# Antibody substitutions against a Treponema parvum single-stranded DNA-binding protein

Target, single-stranded DNA-binding protein from Treponema parvum (possibly one domain of it): MNKLNSTILEGNAVKKPELKLSPKGTSICVLPLAVDRYYKNASGGYDTEVSYFDVESYGKLAEFCAGAAEKGRGVRVVGRLKQNRWKTPEGENRSKIIVIAEHIEMKPLKKTDEISKNTENNSEVKEANEADSEIMQLKEAGEVTQPVF

Starting antibody Fv, numbered sequentially along each chain: VH: EVQLQESGPSLVKPSQTLSLTCSVTGDSITSDSWSWIRKFPGNKLEYMGYIFSSGITFYHPSLKSRISITRDTSKNQHYLQLSSVTTEDTATYYCANLKGEYWGEGTLVTVSA VL: DIVLTQSPATLSVTPGDSVSLSCRASQSVKNELHWYQQKSHESPRLLIKYANKLESGIPSRFSGSGSGTDFTLSINSVETEDFGMYFCQQVLYVPSTFGGGTKLEIK

Predicted structure:
Amino acid sequence: MNKLNSTILEGNAVKKPELKLSPKGTSICVLPLAVDRYYKNASGGYDTEVSYFDVESYGKLAEFCAGAAEKGRGVRVVGRLKQNRWKTPEGENRSKIIVIAEHIEMKPLKKTDEISKNTENNSEVKEANEADSEIMQLKEAGEVTQPVF
Amino acid sequence: EVQLQESGPSLVKPSQTLSLTCSVTGDSITSDSWSWIRKFPGNKLEYMGYIFSSGITFYHPSLKSRISITRDTSKNQHYLQLSSVTTEDTATYYCANLKGEYWGEGTLVTVSA
Amino acid sequence: DIVLTQSPATLSVTPGDSVSLSCRASQSVKNELHWYQQKSHESPRLLIKYANKLESGIPSRFSGSGSGTDFTLSINSVETEDFGMYFCQQVLYVPSTFGGGTKLEIK
Repeated sequence: MNKLNSTILEGNAVKKPELKLSPKGTSICVLPLAVDRYYKNASGGYDTEVSYFDVESYGKLAEFCAGAAEKGRGVRVVGRLKQNRWKTPEGENRSKIIVIAEHIEMKPLKKTDEISKNTENNSEVKEANEADSEIMQLKEAGEVTQPVF
Repeated sequence: EVQLQESGPSLVKPSQTLSLTCSVTGDSITSDSWSWIRKFPGNKLEYMGYIFSSGITFYHPSLKSRISITRDTSKNQHYLQLSSVTTEDTATYYCANLKGEYWGEGTLVTVSA
Repeated sequence: DIVLTQSPATLSVTPGDSVSLSCRASQSVKNELHWYQQKSHESPRLLIKYANKLESGIPSRFSGSGSGTDFTLSINSVETEDFGMYFCQQVLYVPSTFGGGTKLEIK
């Protein structure tokens, strides 16, 4: 029985997301997301805490994300946490927590013609389940990939 | 055998919209992803954008405000529109599949008054 | 964008010479690098896929090597039909990018 693993984040893209293509042709998008938290400090003013999360998406969702997102774009993500684990070339065990996107929604821009060209149907793209196989292949590759024709 | 052929005007005036068609034979355009590439005088090659097999597009950031890539699956064609052209858009325009295995012959587009 | 730097810019050789063309990437592209030949007034012709895989129909005198950031296209015993431009292309990151090219010309 699967345990509950669900995460909802809203923030801004730190930079234009990277889009990669696996040798099998699967699209992979890495979106670094800044999530601000505003709080009242001890002196009565306000401070901001910023947390950074790498949001990974795959297939059609990755293609949408990479085409629509730009530095500073407002983004809402629904997904799950995943721990990636690997060994470095030196044999050291490493791990990282990422967000696997199941749904990505782009916030409106002031320049509406850019929005209309990229479509607003964020809820139509959801491809998280097939991504795990490609993530494993990418992490095993390091500098070396498994070429597939 | 997959074949690609670009078509469209060879001369476009500044501020107008450049419109090109890529006709594909030998495979369905929905079974691959396709790109538009241009070669400037001086041999610089630049990817302009992609239309993935899903129909989702990706545009080079420098062109995003002026570029549109669309397709018509019933005609097995995909299209490039580049608005507000200047003389700096003078180039040979190619269509190709994403992996670079198939290229069109290319079409020279000159932008001049 | 990933910058690909090709050297030399021009290589003047006599038919029968063996040559090597260099392509260096600004960051690792793993083995996801292609090589193209382009002659005057022609479209690019794919020679090598994924650093070292010879495309069907390309003469065996062409070969590729390298990974990560440093790549080499080798031509053993250059023939007269081999003169023209050679470009490398990285296909890992989107947008894909090309090198500035190496012109192979007759001495």

All structures and effects on binding described here were computed, and none was measured.

## Light CDR-L1 and CDR-L3, heavy CDR-H2

In round 1, light E32Y and V94I together scored below the starting design. Light Glu32 had rested against target Pro23, while light Val94 had touched target Leu19 and Leu21 and made a backbone hydrogen bond with Leu19. The variant had no reliable pose, so crowding by either larger side chain was only a possibility.

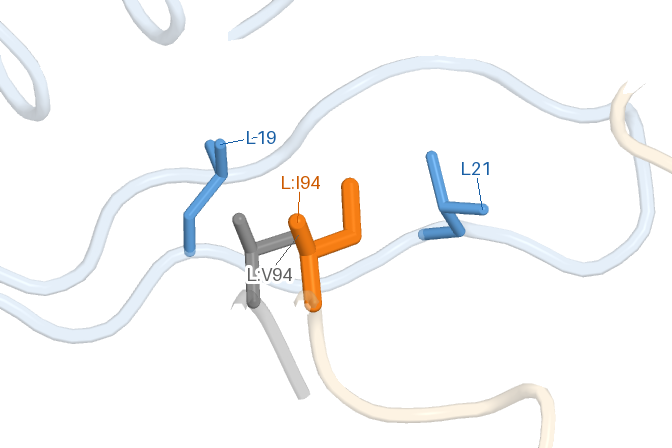
Light V94I beside target Leu19 and Leu21, with the old side chain gray, the new one orange and target residues blue. Each close-up shows one of several predicted models, with close polar atoms joined by dashes; the discussion ignores those that don't recur across predictions.

Round 2, heavy I56D with light L92E, was predicted to diminish binding sharply, and the model could not place the antibody with confidence. Heavy Ile56 had lain against Lys60, Glu63 and Phe64 on a target helix, where aspartate would offer less nonpolar surface and might repel Glu63. Light Leu92 had formed a backbone hydrogen bond with target Leu21, which glutamate could in principle have kept.

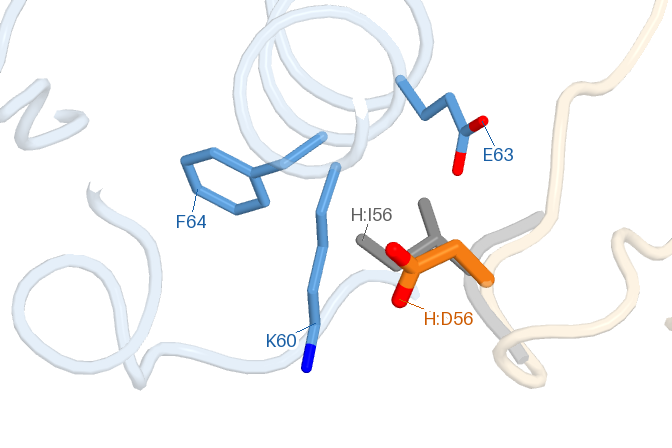
Heavy I56D overlaid on the earlier pose, with target Lys60, Glu63 and Phe64.

Round 3 combined heavy S54D with light S28A and V94F and was far inferior by the score, with no dependable pose. Heavy Ser54 had touched target Lys60 and hydrogen-bonded to target Glu63, so aspartate probably set one acid against another. Light Phe94 may also have been too bulky for the target leucines. Light Ser28 had made no lasting contact.

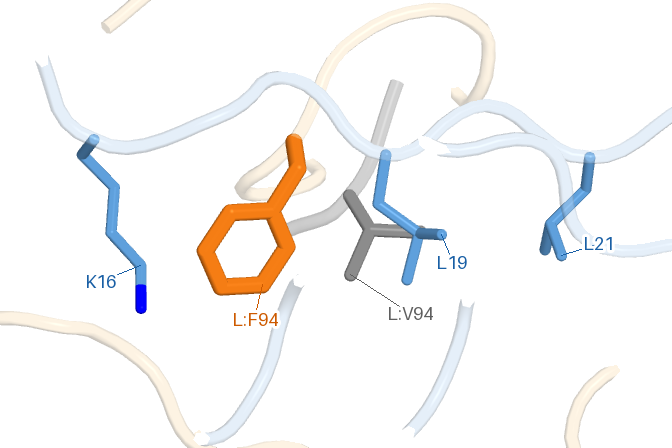
Light V94F overlaid on the earlier pose, with target Lys16, Leu19 and Leu21.

Heavy T57A and light K53P, in round 4, were predicted to be harmless but brought no gain, and were not kept. Heavy Thr57 had only grazed target Gly67, and alanine made no steady contact. Light position 53, in CDR-L2, did not engage the target as either residue.

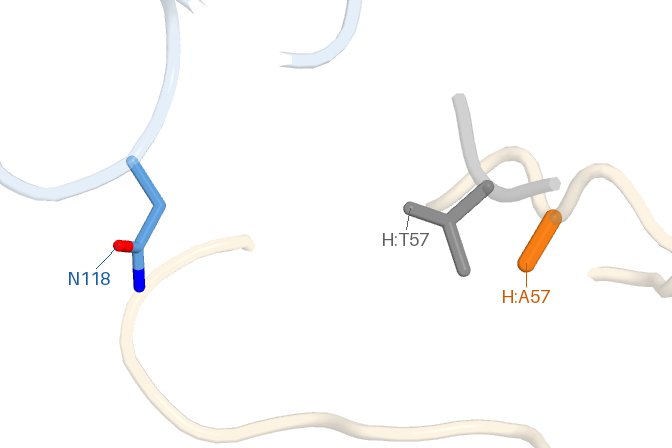
Heavy T57A with target Asn118.

Round 5 paired heavy I56L with light V94T, and the model found the result much less likely to bind, leaving its pose uncertain. Both substitutions were modest in size. Leucine branches differently from isoleucine and may have fitted the target helix poorly, while threonine put a hydroxyl where valine had met target Leu19 and Leu21.

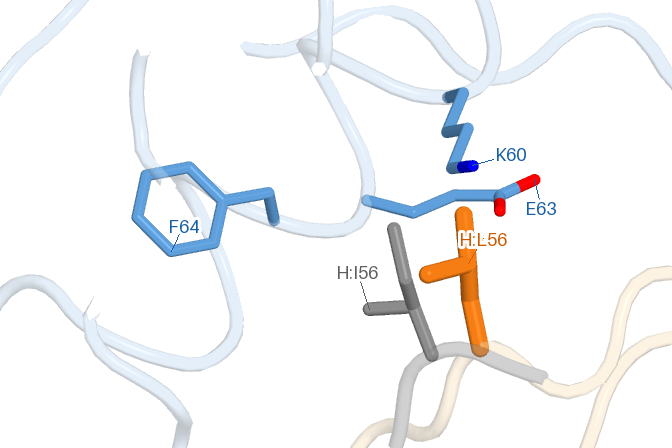
Heavy I56L overlaid on the earlier pose, with target Lys60, Glu63 and Phe64.

With heavy I56G, heavy F58S and light N31D, round 6 scored far below the running best and yielded no trustworthy pose. Glycine removed the side chain that had covered target Lys60, Glu63 and Phe64, a plausible cause. Heavy Phe58, however, had also brushed target Ala66, while light Asn31 had had no regular partner.

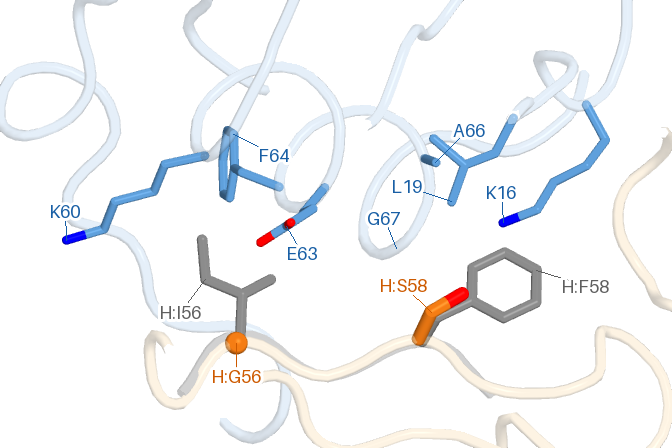
Heavy I56G and F58S overlaid on the earlier pose, with target Lys60, Glu63, Phe64 and Ala66.

Light S28R and K53H left the score essentially unchanged in round 7 and were set aside. Neither position held a contact with the target before or after, which probably explained their tolerance.

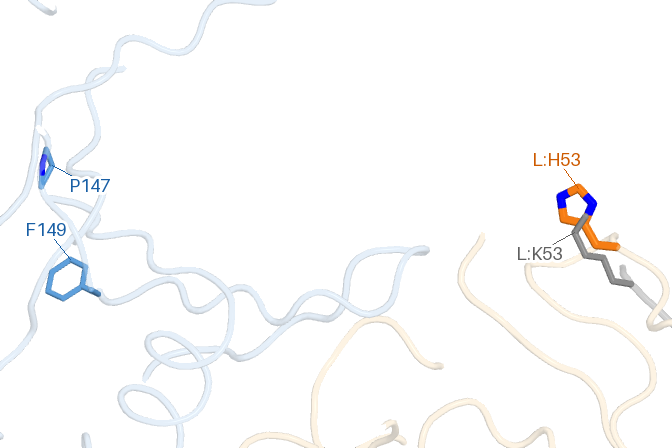
Light K53H with target Pro147 and Phe149.

In round 8, heavy T57R and F58S were predicted to be very harmful, and no clear pose emerged. The old residues had only skimmed target Gly67 and Ala66, respectively, so lost contacts explained little. Arginine's bulk or the missing aromatic ring may have disturbed CDR-H2 itself.

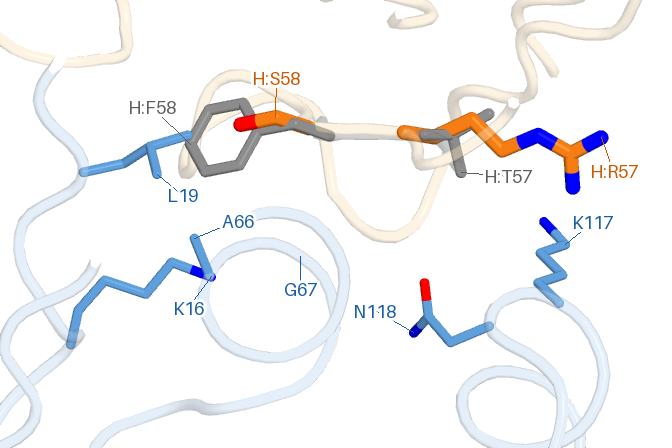
Heavy T57R and F58S overlaid on the earlier pose, with target Ala66, Gly67 and Asn118.

Round 9 brought heavy F52L and T57A together with light V94W, and was far less likely to bind, by the model. Its pose was unresolved. Heavy Phe52 had spanned target Leu19 and Glu63, which leucine might not manage, and tryptophan was much larger than the valine lying against the target leucines. Since T57A had been tolerated in round 4, these two were the likelier causes.

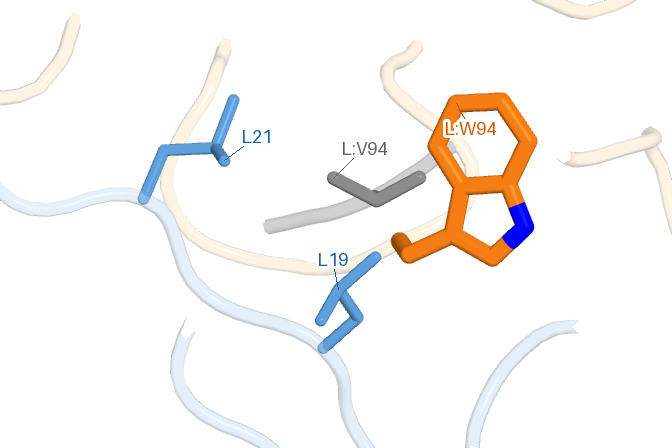
Light V94W overlaid on the earlier pose, with target Leu19 and Leu21.

## The light chain and target residues 18–23

Round 10 introduced light K30Y, E32R and S96L, which together were predicted to boost binding and became the running best. Light Lys30 had made no steady contact, whereas tyrosine lay along target Ala141, Gly142 and Glu143 and hydrogen-bonded to the Gly142 backbone. Light Arg32 retained glutamate's contact with target Pro23, and added contact with target Ser22, a hydrogen bond to the target Leu21 backbone and a salt bridge with target Glu143. Light Leu96 reached target Leu21, which serine had not engaged.

The pose shifted, and heavy Lys64 lost its salt bridge with target Glu70. The new nonpolar contacts and charge pairing apparently outweighed that loss, though no single substitution could be credited.

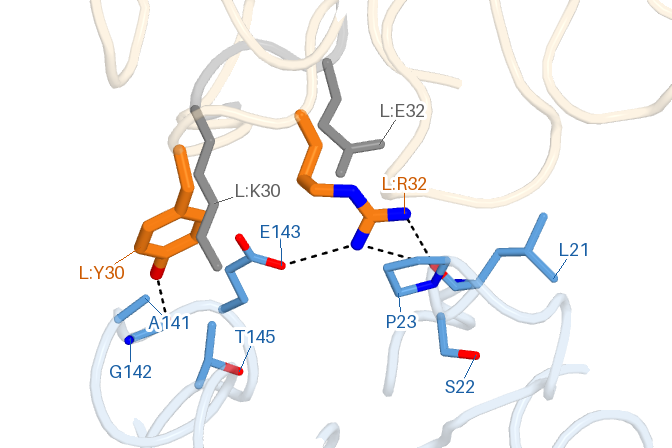
Light E32R and K30Y with target Leu21, Ser22, Pro23, Ala141, Gly142 and Glu143.

Light R32K, L92D and L96T, in round 11, scored far below this new running best, without a credible pose. Lysine kept the charge but perhaps could not bridge target Leu21 and Glu143 as arginine's broader end group had. Aspartate and threonine replaced leucines that now touched target Lys20 and Leu21, respectively, probably giving up useful nonpolar surface.

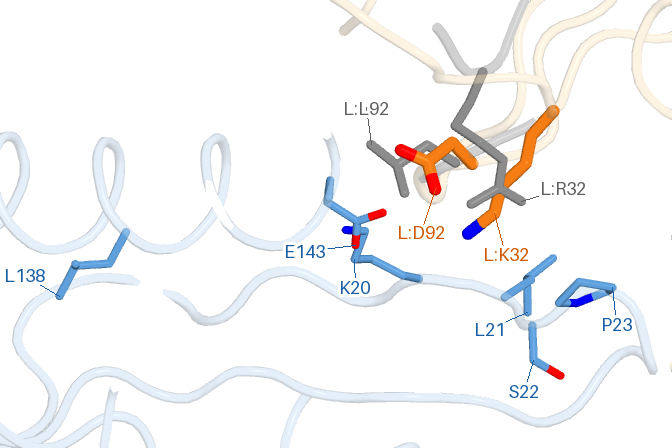
Light R32K and L92D with target Lys20, Leu21, Ser22, Pro23 and Glu143.

Round 12 tested light Y30R and Y93L and was inferior by the score. Light Arg30 lost tyrosine's contacts with target residues 141–143 and sat near the like charge of target Lys20. Light Tyr93 had covered target Glu18 and Lys20, but leucine reached only Glu18. The pose moved, and light Leu92 also came away from target Lys20, suggesting that this lysine was better met by uncharged side chains.

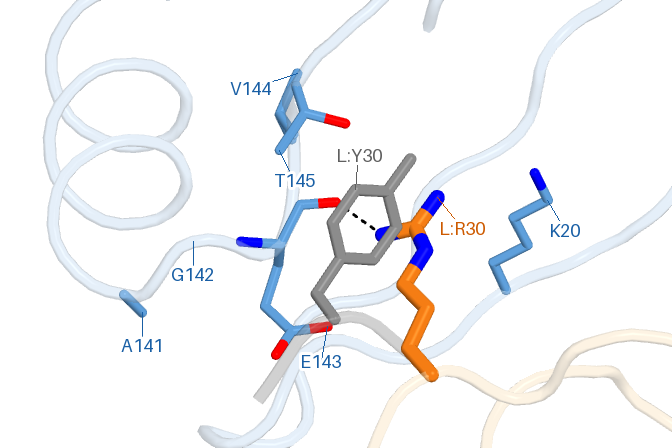
Light Y30R with target Lys20, Ala141, Gly142 and Glu143.

In round 13, heavy L98Y and light L92Y were predicted to diminish binding greatly, and the complex could not be modelled with confidence. Heavy Leu98, in CDR-H3, had pressed against target Leu21. Light Leu92 had touched target Lys20 and bonded to the Leu21 backbone. Either ring could have overfilled this closely surrounded site.

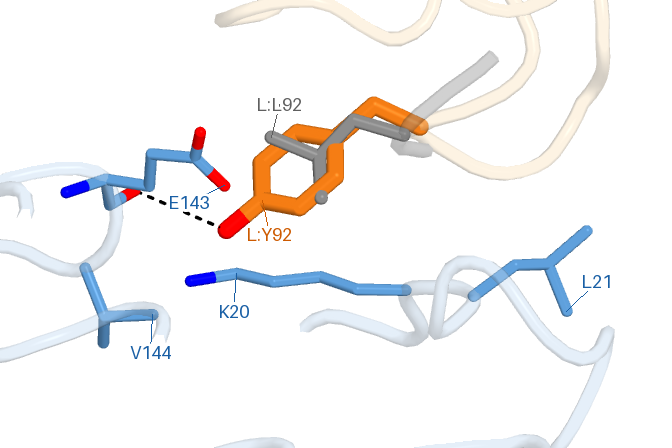
Light L92Y overlaid beside target Lys20, Leu21 and Glu143.

## Heavy CDR-H2 and light position 91

Round 14, heavy S53K with F58L, was superior by the score, and both substitutions were carried forward. Heavy Phe58 had no steady contact in the running best, whereas leucine settled against target Ala66, perhaps fitting that small nonpolar side chain better than a rigid ring. Heavy position 53 engaged the target as neither serine nor lysine, so its share of the gain was unknown.

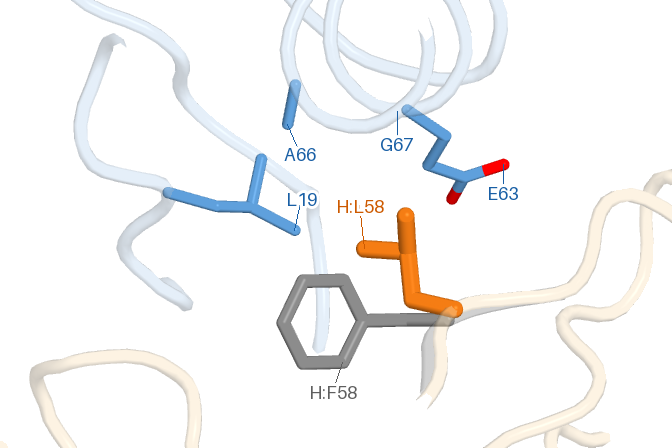
Heavy F58L, with the old binder overlaid on the new pose, beside target Leu19, Glu63, Ala66 and Gly67.

Heavy T57A and light V91S were predicted to be helpful in round 15 and joined the running best. The contacts did not explain why: heavy position 57 had no steady partner before or after, and light position 91 only brushed target Leu21 in both forms.

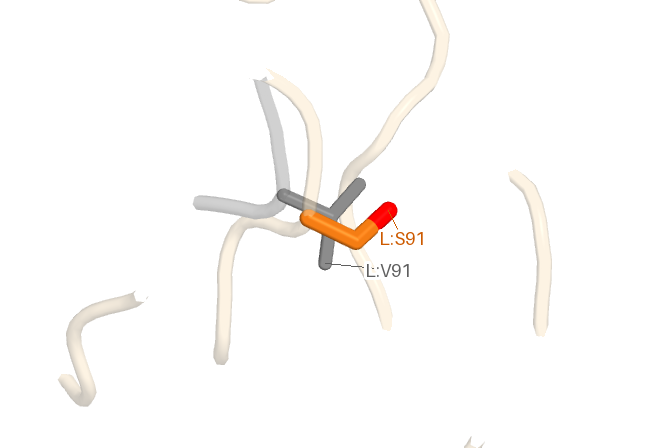
Light V91S, with no target residue near enough to be drawn.

Round 16 tried heavy F52W and L58Y and scored far below the running best. Heavy Trp52 kept phenylalanine's contact with target Glu63 and added target Leu21, but heavy Tyr58 left target Ala66 and merely grazed target Leu19. Across the interface, light Tyr30 lost its contact and hydrogen bond with target Gly142. The larger rings may have nudged the antibody out of its fit.

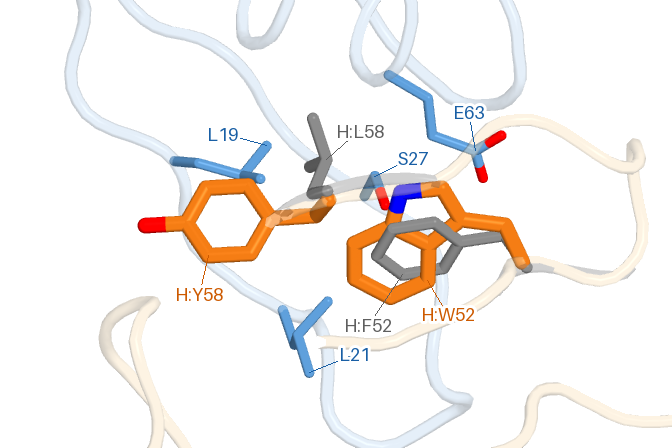
Heavy F52W and L58Y, with the old binder overlaid on the new pose, beside target Leu19, Leu21, Ser27 and Glu63.

## The whole interface

The overall best design came from round 15, with heavy S53K, T57A and F58L and light K30Y, E32R, V91S and S96L. It scored far above the start and had a confidently predicted interface.

Final sequences: VH: EVQLQESGPSLVKPSQTLSLTCSVTGDSITSDSWSWIRKFPGNKLEYMGYIFKSGIALYHPSLKSRISITRDTSKNQHYLQLSSVTTEDTATYYCANLKGEYWGEGTLVTVSA VL: DIVLTQSPATLSVTPGDSVSLSCRASQSVYNRLHWYQQKSHESPRLLIKYANKLESGIPSRFSGSGSGTDFTLSINSVETEDFGMYFCQQSLYVPLTFGGGTKLEIK

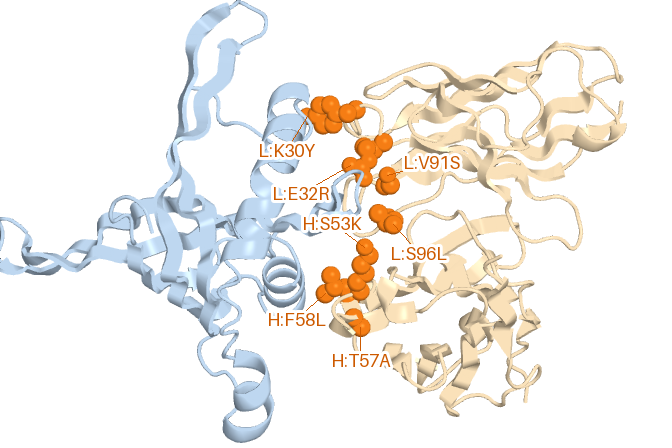
The final complex, with the target pale blue, the binder pale orange and side chains that differ from the start as orange spheres.

Along target residues 18–21, the predictions favored backbone hydrogen bonds from light Leu92 and Val94, with light Tyr93 over target Glu18 and Lys20. Target Leu21 was best surrounded by aliphatic side chains: light Val94, light Leu96 and heavy Leu98. Nearby, the preferred design placed light Tyr30 against target Gly142 and Glu143, light Arg32 between the target Leu21–Ser22 backbone and Glu143, and light Tyr50 on target Pro23.

On the target helix, the predictions favored heavy Phe52 against Glu63, the small hydrogen-bond donor heavy Ser54, branched heavy Ile56 across Lys60, Glu63 and Phe64, and heavy Leu58 on Ala66. Heavy Lys64 again formed its salt bridge with target Glu70 in the final model.

The predictions argued against acids near target Glu63, positive charge near target Lys20, and extra bulk or polarity around the target leucines. Every variant that replaced heavy Phe52, heavy Ile56, light Leu92 or light Val94 scored lower, although each carried other substitutions too, so these preferences remained inferences.